Side-chain preferences of an antibody Fv against a C-type lysozyme inhibitor domain-containing protein

The site on this Bacteroidota protein poses a problem of mixed chemistry. Its strands and loops place acidic, basic, amide and aliphatic side chains close together, so a binder must cover the nonpolar groups while leaving the polar ones either a partner or access to water.

Target, the C-type lysozyme inhibitor domain-containing protein: MRHTYLFVLLTFVATSISTSCIKEKETQPMSCVLETANAVFTEASIEVTYTLEVSGDYQVASFYYYDETGKVIIENPTGPSSITVALTNQKLLKAGAEGSVKTGAMKVSYTAQTNTNLYTGSDQCVQTTQ

Starting antibody Fv: VH: EVQLVESGGALVQPGRSLRLSCAASGFTFSSYAMHWVRQAPGKGLEWVSGITGSSSRTGYADSVKGRFTISRDNAKNSLYLQVNSLRAEDTALYYCVKLDLLNTGPKNAGYYLAYWGQGTLVTVSS VL: DIVMTQFPLSLPVTPGEPASISCRSSQSSPFSSSFKELDWYLQKPGQSPQLLIYLASNRASGVPDRFSGSGSGTDFTLKISRVEAEDVGVYYCMQDEFWLTFGQGTRLEIK

Residues are numbered sequentially along each chain, not by an antibody convention. All structures and outcomes here reflect a computed view of the interface, and none is a laboratory measurement. Each mutant is made from and compared with the parent sequence, meaning the best design up to that point, and a mutation is carried forward only where stated.

If light-chain F35D is made in CDR-L1, binding is predicted to stay about the same. The phenylalanine has no persistent target contact, and the aspartate only grazes target K71, without forming a salt bridge. The pose shifts: heavy-chain Y32 and A33 gain packing, while heavy-chain N103 and K107 lose contacts with target N38 and E35, respectively. These changes may offset one another.

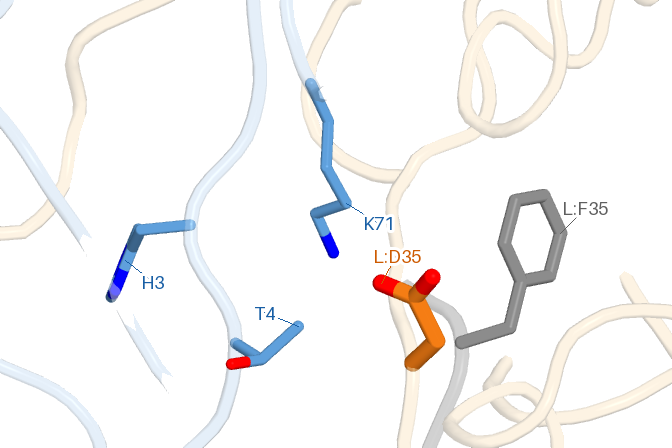
Light-chain F35D, with the old side chain in gray, the new one in orange, and target H3, T4 and K71 in blue. Throughout, dashed lines are the polar contacts of just the one model drawn; the text counts only contacts that most of the models share.

Applied to CDR-H1, heavy-chain S30K is predicted to be roughly neutral for binding. Neither serine nor lysine engages the target consistently, so the added charge probably stays in solvent. Some packing appears elsewhere, including heavy-chain L101 against target L92, without evident benefit.

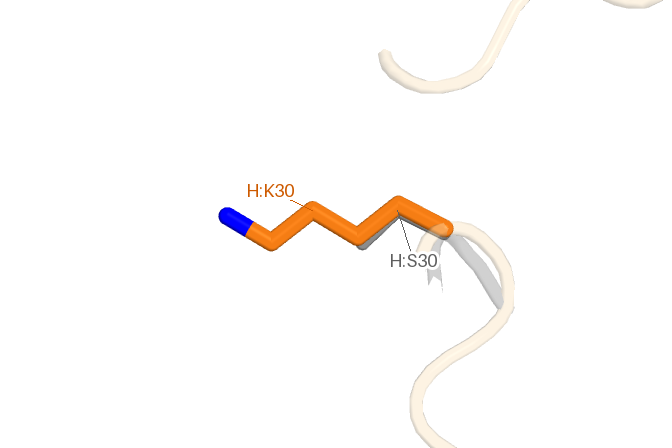
Heavy-chain S30K, with the old binder laid onto the new pose and no target residue close enough to be drawn.

The predicted consequence of heavy-chain L101N, in CDR-H3, is greatly weakened binding. The leucine rests against target V40, whereas the mutant cannot be placed reliably on the target. Asparagine is similar in size but polar, which suggests that this position needs a hydrophobic surface to meet the valine.

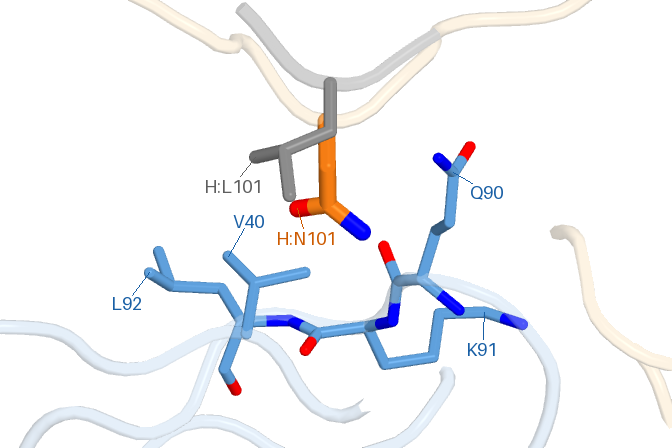
Heavy-chain L101N laid onto the earlier design's pose, with target V40, Q90, K91 and L92.

If heavy-chain A109S is made in the same loop, binding is expected to be severely compromised. The alanine lies against target N38, and with serine the binding mode becomes uncertain. The only addition is a hydroxyl, so the position may be too tight for it, or may strip it of water without offering a hydrogen bond.

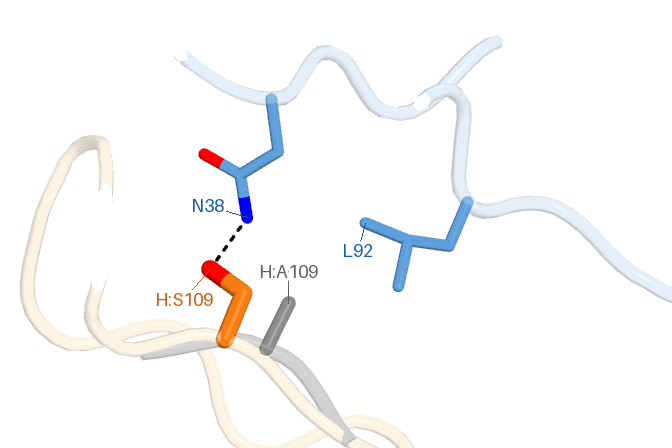
Heavy-chain A109S with target N38 and L92.

Applied to CDR-L3, light-chain F98R is predicted to be highly beneficial for binding. The phenylalanine makes no lasting contact, but the arginine lies along target I73 and forms a salt bridge with target E75. Its aliphatic stem and cationic tip appear well matched to a strand that presents a hydrophobic and an acidic side chain together. Heavy-chain Y32 and A33 also gain packing. This mutant becomes the parent sequence.

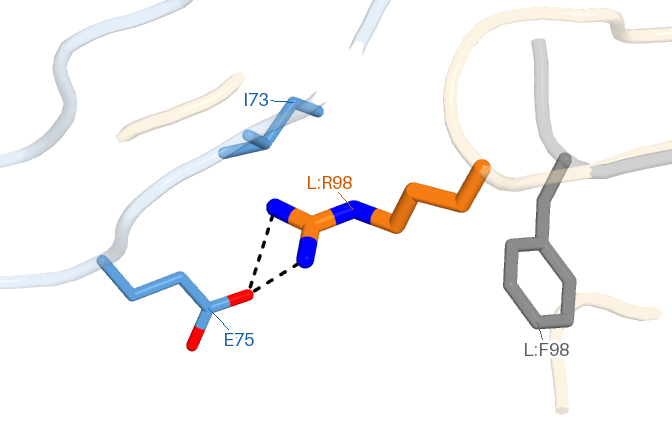
Light-chain F98R with target I73 and E75.

The modelled consequence of heavy-chain Y111T, in CDR-H3, is much weaker binding. In the parent sequence, the tyrosine nestles among target Y66, G70, K91 and L92 and hydrogen bonds to the L92 backbone. The mutant yields no dependable arrangement of the complex. Threonine retains a hydroxyl but probably lacks both the reach to deliver it and the bulk to replace the ring.

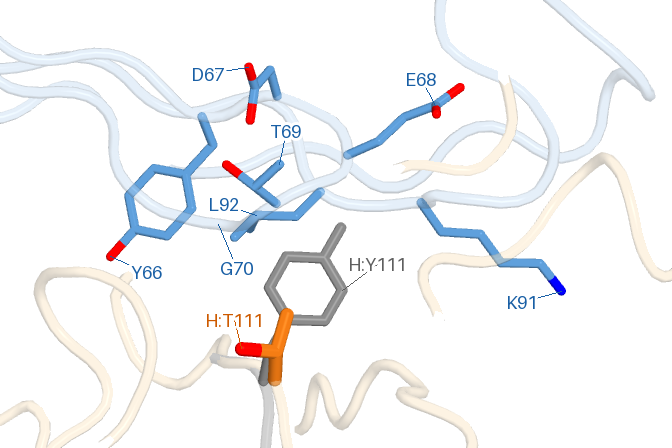
Heavy-chain Y111T with target Y66 through G70, K91 and L92.

If light-chain R98Y is made in CDR-L3, binding is predicted to be compromised. Tyrosine keeps neither the packing against target I73 nor the salt bridge to target E75, and new heavy-chain hydrogen bonds elsewhere do not compensate. Together with the original phenylalanine, this suggests that a neutral aromatic ring is a poor substitute for a flexible cation here.

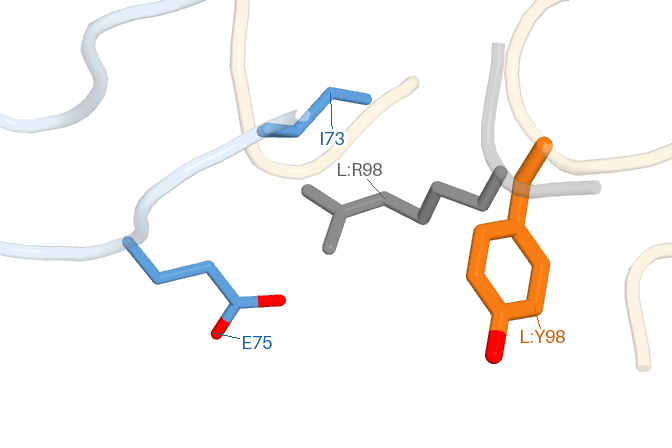
Light-chain R98Y with target I73 and E75.

Applied to CDR-H2, heavy-chain R57T is predicted to be detrimental to binding. The arginine forms a salt bridge with target D67, hydrogen bonds to target T69 and leans on target V72. Threonine merely sits against T69, presumably because a short, neutral side chain can neither span these residues nor pair with the acid. Heavy-chain S31 also loses hydrogen bonds to target T88 and N89.

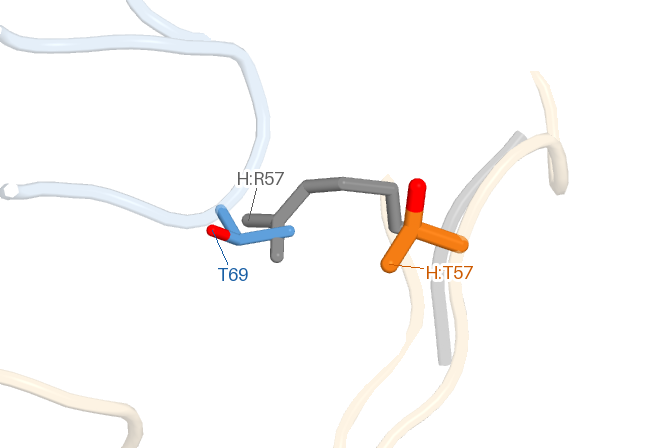
Heavy-chain R57T with target T69, the old binder laid onto the new pose.

The computed consequence of light-chain W99S, in CDR-L3, is sharply weakened binding. The tryptophan meets target T69, while serine has no stable contact. Heavy-chain A33 and G53 also lose their hold on target E68, so the large indole may help shape the surface that receives this target loop.

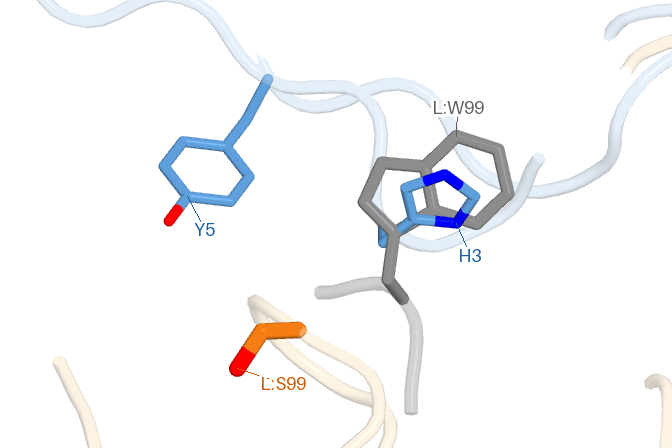
Light-chain W99S with target H3 and Y5, the old binder laid onto the new pose.

If heavy-chain N103H is made in CDR-H3, binding is expected to be essentially untouched. The asparagine only brushes target N38 and V40, and histidine settles more fully against V40. That gain may be balanced by the loss of hydrogen bonds from heavy-chain G105 to target N38 and from heavy-chain K107 to the backbone of target E35.

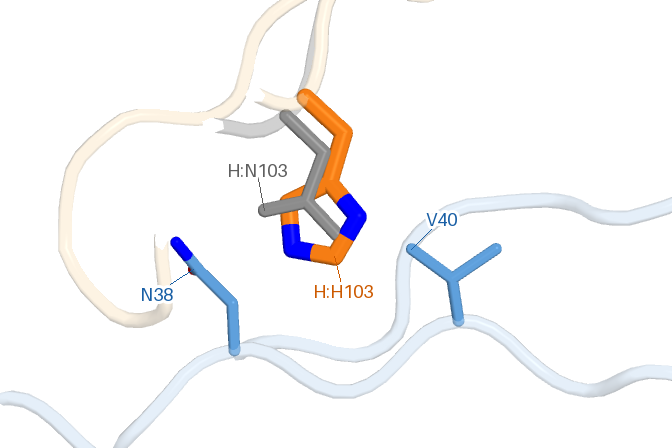
Heavy-chain N103H with target N38 and V40.

Applied to CDR-L1, light-chain F31R is predicted to be about neutral for binding. In this parent sequence, the phenylalanine makes only glancing contact with target E98. Arginine packs against that glutamate but forms no salt bridge, which suggests that simply placing a cation beside an acid is not enough.

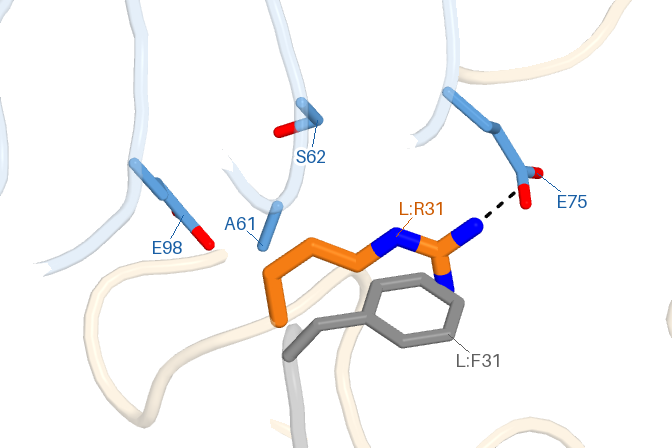
Light-chain F31R with target A61, S62, E75 and E98.

The expected consequence of heavy-chain A33P, in CDR-H1, is far weaker binding. Alanine touches target E68 and T69, whereas proline keeps only T69. Heavy-chain G53 loses its backbone hydrogen bond to target E68, and heavy-chain L99 parts from target T69. Proline restricts the backbone and lacks an amide hydrogen, so it may distort the seat for this target loop.

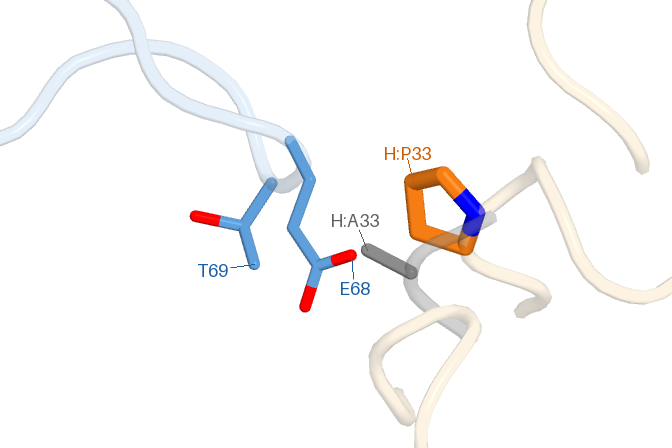
Heavy-chain A33P with target E68 and T69.

If light-chain L100R is made in CDR-L3, binding is predicted to improve. Leucine has no regular partner on the target, but arginine hydrogen bonds to the backbone of target T69. The benefit plausibly comes from a donor long enough to reach the carbonyl, although heavy-chain T28 also gains a hydrogen bond to target N89. The mutation joins light-chain F98R in the parent sequence.

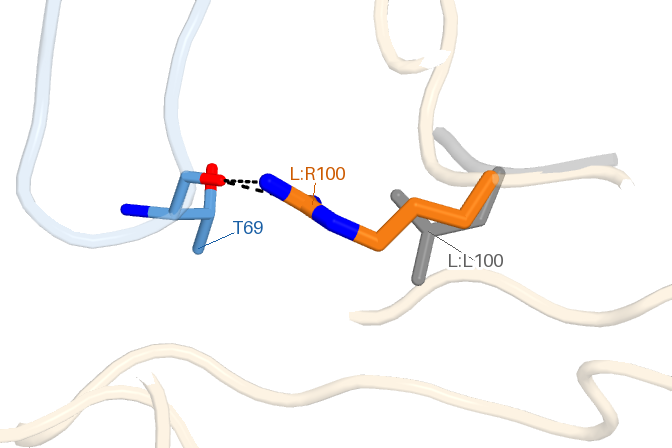
Light-chain L100R with target T69.

Applied to CDR-L1, light-chain S34K is predicted to make little difference to binding. Serine and lysine both lie against target V33, and the new charge finds no acidic partner. Light-chain E37 comes close to the like-charged target E35, with no clear net cost.

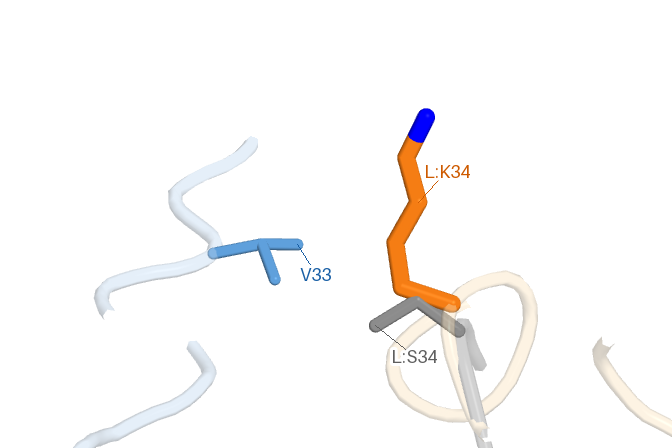
Light-chain S34K with target V33.

The predicted consequence of light-chain R98E, in CDR-L3, is weakened binding. The arginine's salt bridge to target E75 disappears, and its packing against target I73 dwindles to a marginal touch. Glutamate, tyrosine and phenylalanine all fall short of arginine, consistent with a preference for positive charge opposite E75.

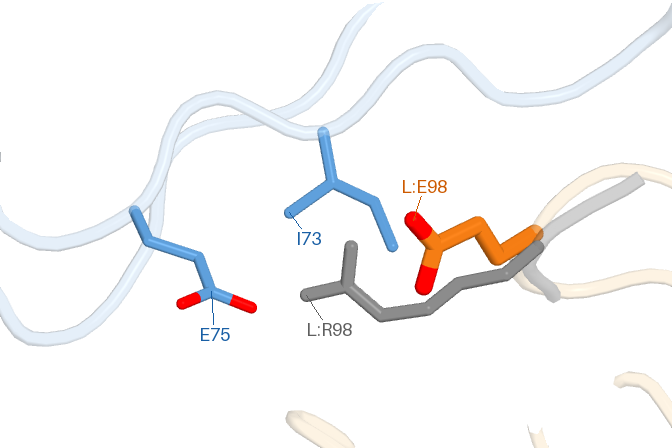
Light-chain R98E with target I73 and E75.

If heavy-chain K107E is made in CDR-H3, binding is expected to improve. The lysine contacts target E35 and A37 without a salt bridge, and hydrogen bonds through its own backbone to target N38. Glutamate instead lies against N38 and hydrogen bonds to that residue's backbone, where a carboxylate can serve as an acceptor. Heavy-chain L101 and light-chain F31 gain packing, but hydrogen bonds from heavy-chain T28, G105 and P106 are lost, so the contacts explain the result only in part. The mutation is carried forward.

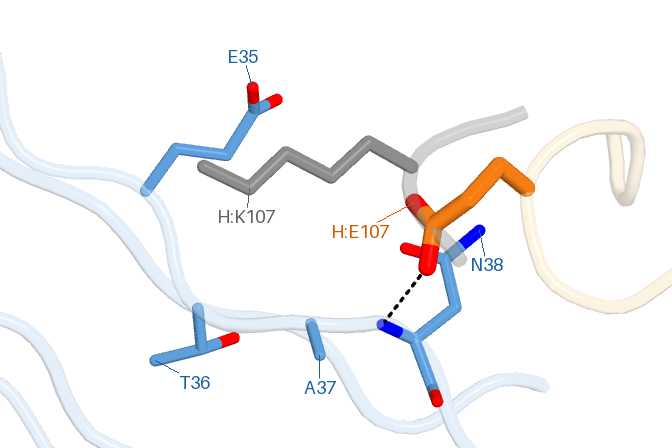
Heavy-chain K107E with target E35, T36, A37 and N38.

The best design in the series combines light-chain F98R and L100R with heavy-chain K107E. Its interface is modelled with confidence, and it is predicted to bind far better than the starting Fv.

Final sequence: VH: EVQLVESGGALVQPGRSLRLSCAASGFTFSSYAMHWVRQAPGKGLEWVSGITGSSSRTGYADSVKGRFTISRDNAKNSLYLQVNSLRAEDTALYYCVKLDLLNTGPENAGYYLAYWGQGTLVTVSS VL: DIVMTQFPLSLPVTPGEPASISCRSSQSSPFSSSFKELDWYLQKPGQSPQLLIYLASNRASGVPDRFSGSGSGTDFTLKISRVEAEDVGVYYCMQDERWRTFGQGTRLEIK

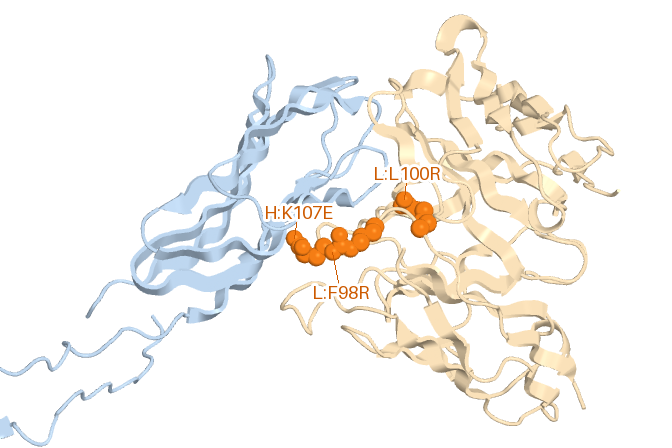
The whole final complex, with the target in pale blue, the binder in pale orange and the side chains that differ from the start as orange spheres.

Overall, the predictions favor a binder that surrounds the target loop from D67 to G70. This calls for a small alanine at heavy-chain 33, a bulky tryptophan at light-chain 99, and arginines at heavy-chain 57 and light-chain 100 to reach target D67 and the T69 backbone, respectively. Along the adjoining strand they favor complementary charge, with light-chain R98 across target I73 and E75. Light-chain E37 likewise pairs with target K71, although no mutant tests it.

In CDR-H3, the predictions favor hydrophobic heavy-chain L101, compact A109 and aromatic Y111 gathered around target L92, with heavy-chain E107 beside target N38. They argue against adding polarity at heavy-chain 101 or 109, shortening heavy-chain R57, heavy-chain Y111 or light-chain W99, placing proline at heavy-chain 33, or removing the cation at light-chain 98. Heavy-chain 30 and 103 and light-chain 31, 34 and 35 tolerate the mutations tried but gain nothing clear from them. In this series, added charge improves predicted binding only where the side chain finds a specific salt bridge or hydrogen bond.